Designing a minibinder against NusB

A phenylalanine at the end of a helix, just after a lysine and an arginine, marks this site on the transcription antitermination protein NusB from Planctomycetota. All structures and binding effects here are computed predictions, not experimental observations.

Target sequence: MYRRSKAREVALQLLYRVDLNPSLSKAQVAEFITARINDQISRDFALLLYQQTMQNLSQIDAMLVQSAENWRLPRMAAVDRNLLRLGTFELSHQKETPSEVVLNESIELAKRFGTADSPSFVNGILDKICSTERPKPENA

Starting binder, 79 residues: PPLTVAEKQALFRRLLQEFKDAIEQIKNSGATEENRQAAADITDKIFGIMTHSDDDDFIDLIAEFKKQKARLDEVLLAQ

This is the structural model for those sequences.
């Protein structure tokens, strides 16, 4: 399996960009991805992440409000909000990706694009989402 | 004298924060569709810069970042 950190980065960039201006065609999304990612497998993954997060946005935001007690989602920093959306999509809809990979990748993006508080904030909320979406049997 | 790694990182974080603050000001000020599109085009360029994390071109990347940020400030001022 290829490492997909760049696909997650580009998906975050697209989600942030759409918050600013929702008017973004499929052709513009494809151009954005093609300009930033060279291999087709990573391009396909970036497109999947962006499209599926957007298609499920209402459900994802509801999960965030429930798990984080965060009814102030629109007042949250845009990077943090969209990292949480992306991570929640992966934890809930991409079960084949190990949860530790999703959390670690989200923390690295938070370090790069967020504030000093973003990594701990994003990790805390995604860890709660993970507990709900990927419960471990009580057998230890 | 050339900037240290720490000075480069601090400069980049500061510039990124200034960019994010300007974007929020544009969003909160009731920007026209034309100004939101201009801000979106500038954002696309900033993210292109950030995707290239190889610091062999660090000084040139910072200069281009500042150029795009100045364009964003002009959009904000024009509102």
């Amino acid at each position: 399996m290829y490492r997909r950190s760049k696909a997650r980065e580009v998906a975050l960039q697209l989600l942030y960009r759409v918050d600013l201006n929702p008017s973004l065609s499929k052709a513009q999304v494809a151009e954005f991805i093609t300009a930033r990612i060279n291999d087709q497998i990573s391009r396909d993954f970036a497109l999947l992440l962006y499209q599926q997060t957007m298609q499920n946005l209402s459900q994802i935001d509801a999960m965030l409000v429930q798990s984080a007690e965060n009814w102030r989602l629109p007042r949250m920093a845009a990077v943090d909000r969209n990292l949480l959306r992306l991570g929640t999509f992966e934890l809930s809809h991409q079960k084949e990706t190990p949860s530790e990979v999703v959390l670690n990748e989200s923390i690295e993006l938070a370090k790069r694009f967020g504030t000093a508080d973003s990594p701990s904030f994003v990790n805390g909320i995604l860890d709660k989402i993970c507990s709900t979406e990927r419960p471990k049997p009580e057998n230890a | 004298p050339p900037l240290t790694v720490a000075e480069k990182q601090a400069l980049f974080r500061r510039l990124l924060q200034e960019f994010k603050d300007a974007i929020e000001q544009i969003k909160n000020s009731g920007a026209t569709e034309e100004n939101r599109q201009a801000a979106a085009d500038i954002t696309d360029k900033i993210f292109g810069i950030m995707t290239h994390s190889d610091d062999d071109d660090f000084i040139d990347l910072i200069a281009e970042f500042k150029k795009q940020k100045a364009r964003l400030d002009e959009v904000l001022l024009a509102q």

Initially, binder helix 1 touches target L20 and F113, while helix 2 runs past target Q13, Y16 and R17. Each mutant alters the template, meaning the best binder so far. Residues belong to the binder unless assigned to the target.

Mutant 1. Problem: What does D44->R/F47->I do in helix 2? Solution: Predicted affinity falls sharply, and no reliable pose emerges. In the template, D44 forms a salt bridge with target R17, and F47 rests against target Q13, Y16, F32 and F113. Charge repulsion and lost aromatic packing may both contribute.

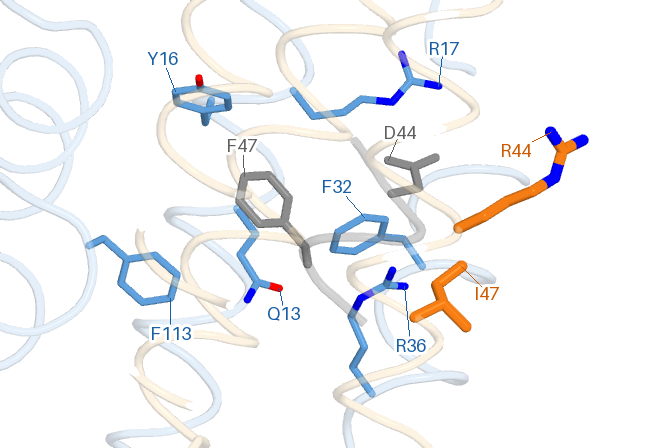
D44->R/F47->I overlaid on the template's pose, with old side chains gray, new ones orange, and target residues, including Y16, R17 and F113, blue. Dashes in these pictures mark polar contacts in a single prediction; the text follows the consensus of the predictions, so the two can differ.

Mutant 2. Problem: How does F58->L/K69->R in helix 3 fare? Solution: It scores far above the start and becomes the template. K69 has no lasting contact, whereas R69 lies against target Y16 and V79 and hydrogen-bonds to the target's F113 backbone. The pose shifts: helix 1 loses contacts, K66 reaches target R112 and F113, and D41 pairs with target R17. Arginine's flat, hydrogen-bonding tip plausibly suits this spot, though position 58, which makes no steady contact, may help indirectly.

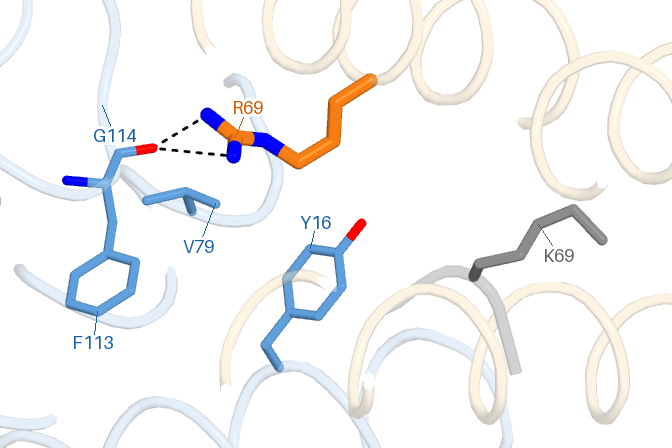
K69->R near target Y16, V79, F113 and G114, with the old binder overlaid on the new pose.

Mutant 3. Problem: What follows from F47->I/L77->M? Solution: The pair is predicted to weaken binding. I47 keeps target Q13 and F113 but loses target Y16, perhaps because it spans less than a ring. In helix 3, L77 touches target P74 and R75, while M77 retains only the latter.

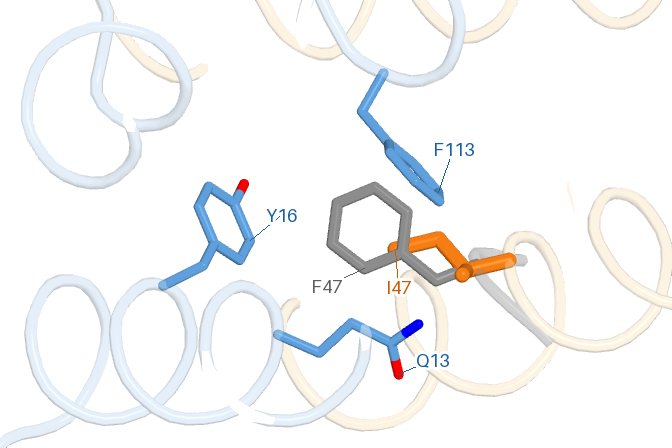
F47->I beside target Q13, Y16 and F113.

Mutant 4. Problem: What happens with R69->I/D73->K in helix 3? Solution: Predicted affinity falls steeply. Both positions disengage, giving up R69's contacts and D73's hold on target A77 and the target's A78 backbone. The pose shifts and helix 1 returns to target F113. Isoleucine's side chain cannot donate a hydrogen bond, nor lysine's accept one, which may explain the loss.

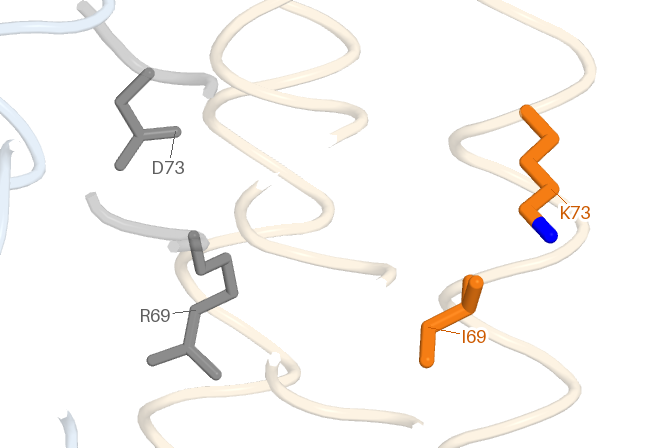
R69->I/D73->K, with the old binder overlaid on the new pose.

Mutant 5. Problem: How does A40->V/S53->A compare? Solution: It scores far below the template and cannot be placed with confidence. A40 in helix 2 nestles against target R17 and L20, where branched valine may not fit. Loop residue S53 only grazes target R112, but its mutation could also matter.

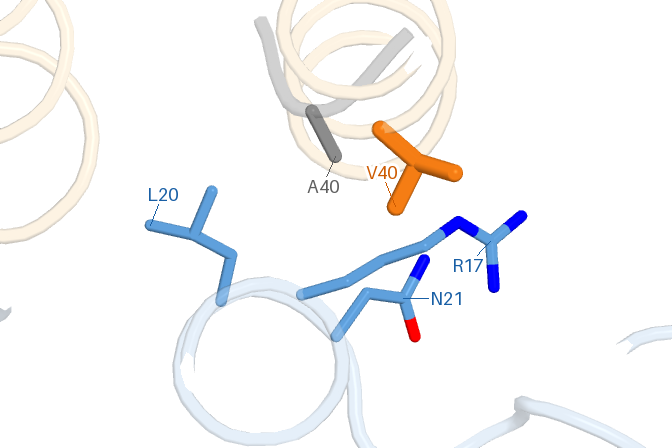
A40->V beside target R17, L20 and N21.

Mutant 6. Problem: What is the effect of T51->H/R69->Y? Solution: It is predicted to impair binding. T51 in helix 2 only brushes the target, while H51 meets target K6 and R36 and hydrogen-bonds to target E9 and Q13. Y69 keeps the backbone bond to target F113 but loses target Y16. That lost packing may outweigh the added contacts.

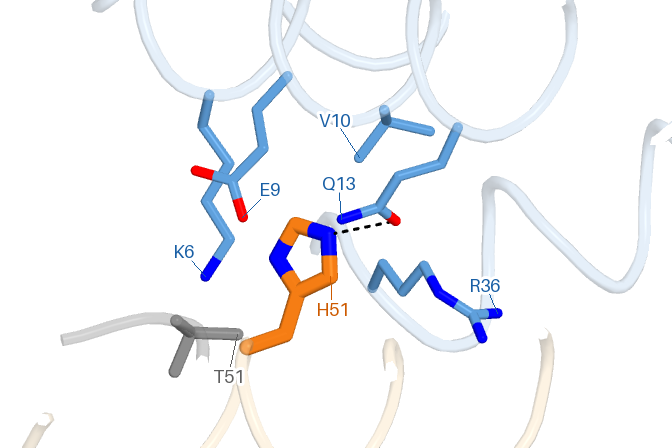
T51->H among target K6, E9, Q13 and R36.

Mutant 7. Problem: Where does T43->D/D73->T lead? Solution: It is predicted to destabilize the complex greatly. T43 in helix 2 leans on target Y16, and D43 adds hydrogen bonds to target Q13 and Y16, but burying a charge there may be costly. T73 loses the backbone bond to target A78, and R69 loses its bond to target F113.

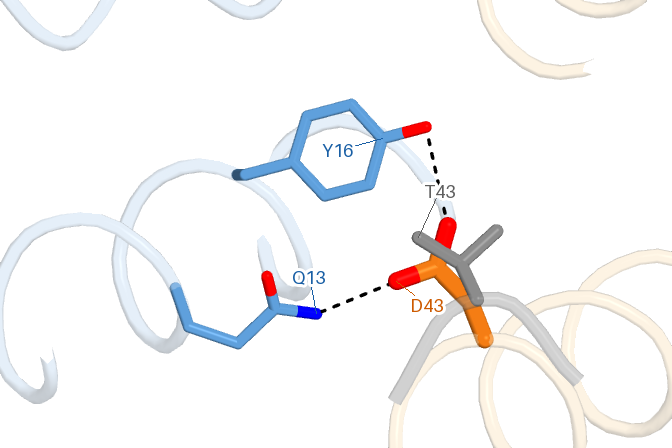
T43->D beside target Q13 and Y16.

Mutant 8. Problem: What does K66->R/L77->M do in helix 3? Solution: Predicted affinity falls. K66 hydrogen-bonds to the target backbone at R112 and G114. R66 adds target K111 but stops packing against target F113. M77 again loses target P74, and R69 slips off target Y16 and V79, suggesting that the extra bond cannot repay lost packing.

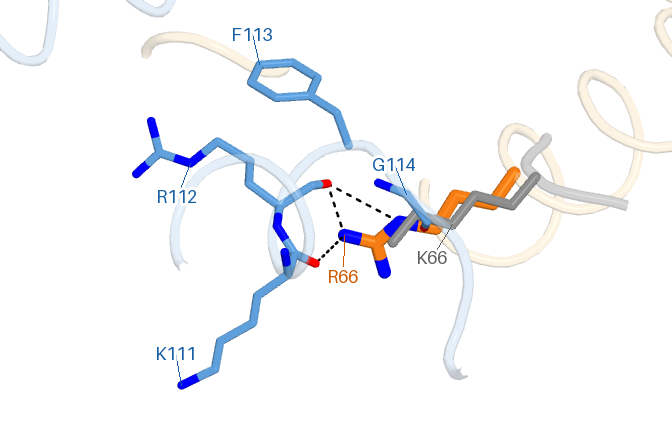
K66->R beside target K111, R112, F113 and G114.

Mutant 9. Problem: How does helix 2 take D41->R/M50->Q? Solution: The mutant scores far below the template, with no dependable pose. D41 normally pairs with target R17, which arginine would probably repel. M50 covers target F113, a ring likely better served by methionine than by polar glutamine.

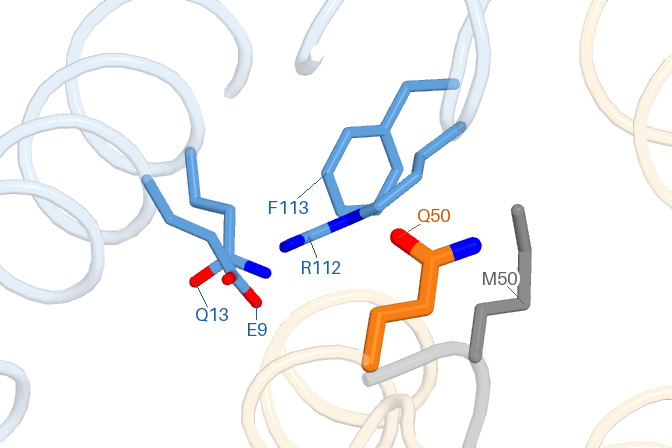
M50->Q near target E9, Q13, R112 and F113.

Mutant 10. Problem: What comes of A40->M/K66->R? Solution: It is predicted to weaken binding greatly. M40 keeps target R17 and L20 and adds target Y16. R66 again bonds to target K111, but no longer packs against target F113 or G114. Since K66->R accompanies a smaller loss in mutant 8, crowding at position 40 is a reasonable suspect.

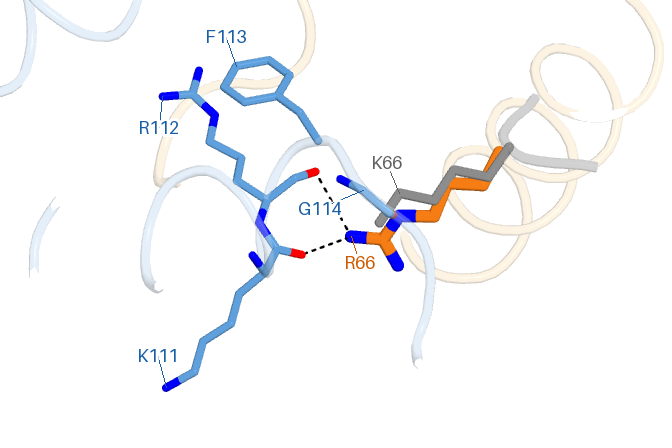
K66->R with target residues K111 through G114.

Mutant 11. Problem: What happens with R13->K/Q37->K? Solution: Predicted affinity rises, making this the new template. Position 13 in helix 1 has no steady contact either way. In helix 2, K37 trades a hydrogen bond to target N21 for packing and approaches the like-charged target R17. These contacts do not explain the gain, though new ones elsewhere might: D44 forms a backbone hydrogen bond with target R36, and T51 settles against target K6 and R36.

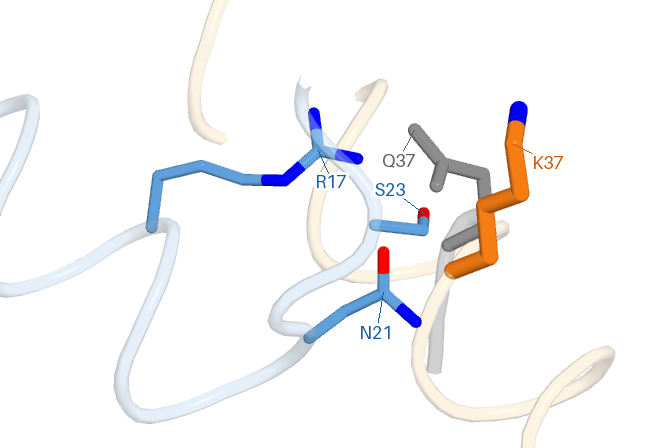
Q37->K near target R17, N21 and S23.

Mutant 12. Problem: How does A39->R/D41->A in helix 2 fare? Solution: It is predicted to impair binding severely. A39 skims target L20, whereas R39 finds no steady partner. A41 cannot form the salt bridge to target R17, a likely cost, and A40 also leaves target L20.

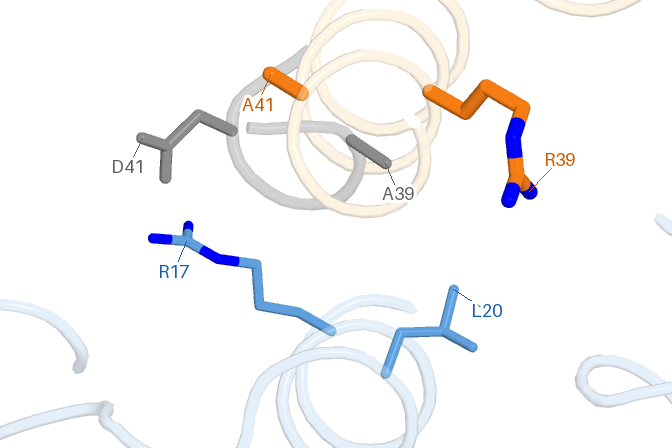
A39->R/D41->A beside target R17 and L20.

Mutant 13. Problem: What does R36->W/T51->Q do along helix 2? Solution: Predicted affinity falls a long way. Binder R36 hydrogen-bonds to the target's L20 backbone, while W36 rests on target P22 instead. Q51 keeps the packing against target K6 and R36 but lacks the bonds that T51 makes to target E9 and Q13 in this template, perhaps because it is too long.

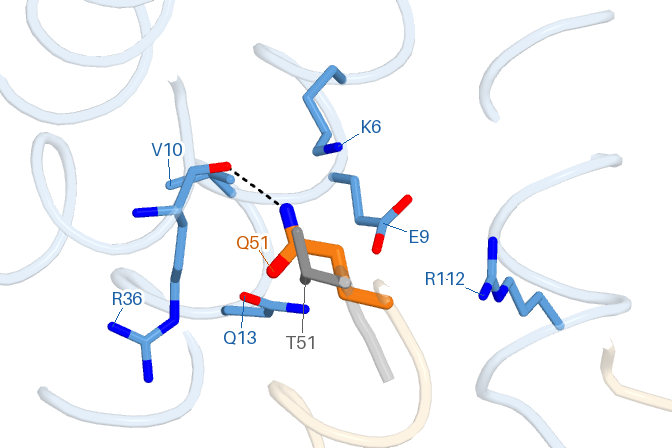
T51->Q among target K6, E9, Q13 and R36.

Mutant 14. Problem: How does R36->L/L76->F compare? Solution: Predicted affinity is about unchanged, and the template stays. L36 gives up the backbone bond to target L20, and in helix 3, F76 loses leucine's faint touch on that residue. The bond appears dispensable, which points to tryptophan or Q51 as the trouble in mutant 13.

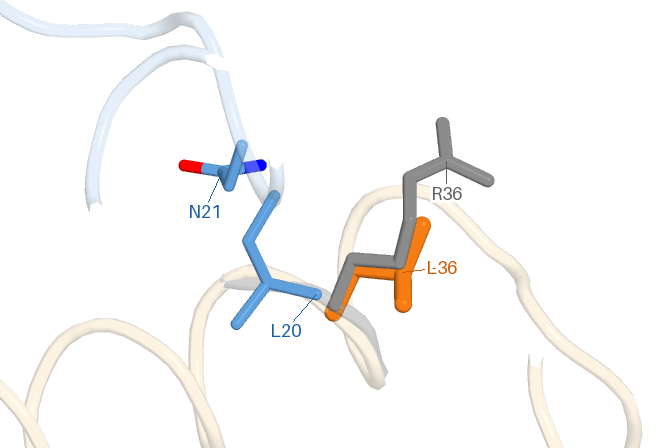
R36->L beside target L20 and N21.

Mutant 15. Problem: What follows from D44->M/H52->I in helix 2? Solution: The pair is predicted to destabilize the complex severely, leaving the pose uncertain. Methionine cannot replace D44's salt bridge to target R17. Nor can isoleucine's side chain reproduce H52's hydrogen bond to the target's A35 backbone. Either loss could be responsible.

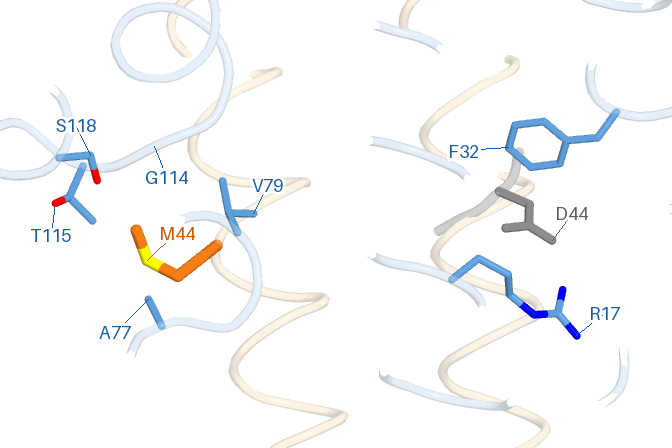
D44->M overlaid on the template's pose, with target residues including R17 and F32.

Mutant 16. Problem: Where does E33->F/K66->E lead? Solution: It scores below the template. Early in helix 2, F33 rests on target S23, which E33 only grazes. E66 abandons the target backbone at K111, R112 and G114 for target A78 and T115, and the pose shifts. Backbone carbonyls probably favor lysine's hydrogen-bond donor over a carboxylate.

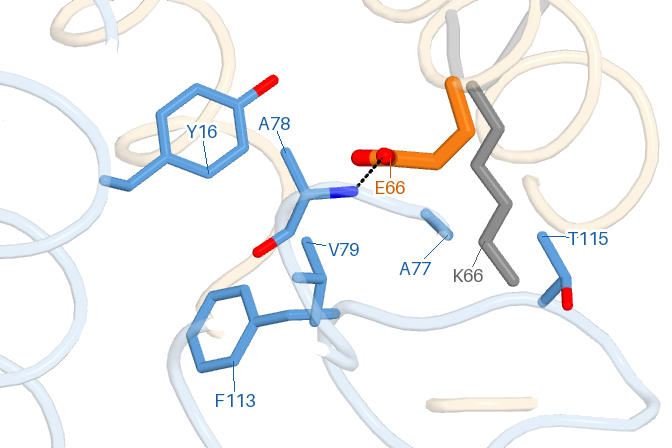
K66->E near target A78, F113 and T115, with the old binder overlaid on the new pose.

Mutant 17. Problem: What is the effect of E33->S/G48->E in helix 2? Solution: It is predicted to weaken binding. S33 stays peripheral, while E48 turns glycine's light contact with target R36 into a salt bridge. However, backbone hydrogen bonds between D44 and target R36 and between M50 and target R112 disappear, so the new pairing may disturb its neighbors.

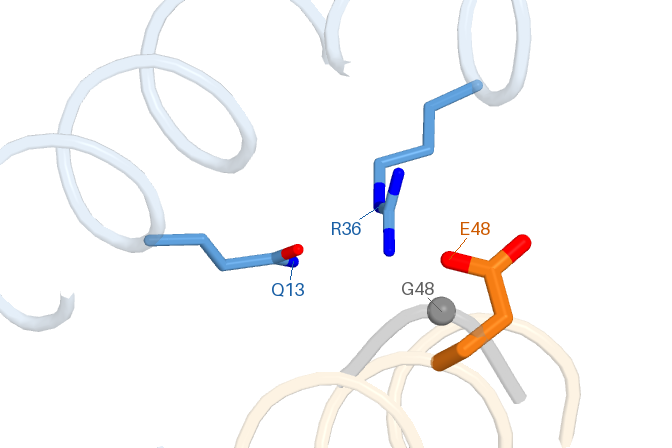
G48->E beside target Q13 and R36.

The best design carries R13->K/Q37->K/F58->L/K69->R, from mutants 2 and 11. It scores far above the start, and its interface is predicted with confidence.

Final binder: PPLTVAEKQALFKRLLQEFKDAIEQIKNSGATEENRKAAADITDKIFGIMTHSDDDDLIDLIAEFKKQRARLDEVLLAQ

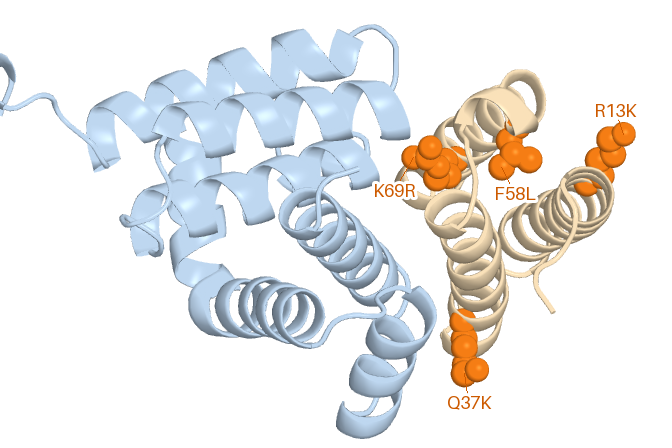
The final complex, with the target pale blue, the binder pale orange, and side chains that differ from the start as orange spheres.

The predictions favor an interface carried by helices 2 and 3. On helix 2, they favor acidic D41 and D44 at target R17, small A40 against target L20, and uncharged T43 beside target Y16. Aromatic F47 and hydrophobic M50 cover target F113, while polar T51 and H52 supply hydrogen bonds. On helix 3, they favor lysine at 66 and arginine at 69 for the target backbone around F113, aspartate at 73 for the target's A78 backbone, and leucine at 77 beside target R75.

Because the mutations come in pairs, these individual preferences remain inferences. The predictions argue against enlarging position 40, removing the charges at 41, 44, 66, 69 or 73, or adding a polar contact at the expense of existing packing and backbone bonds.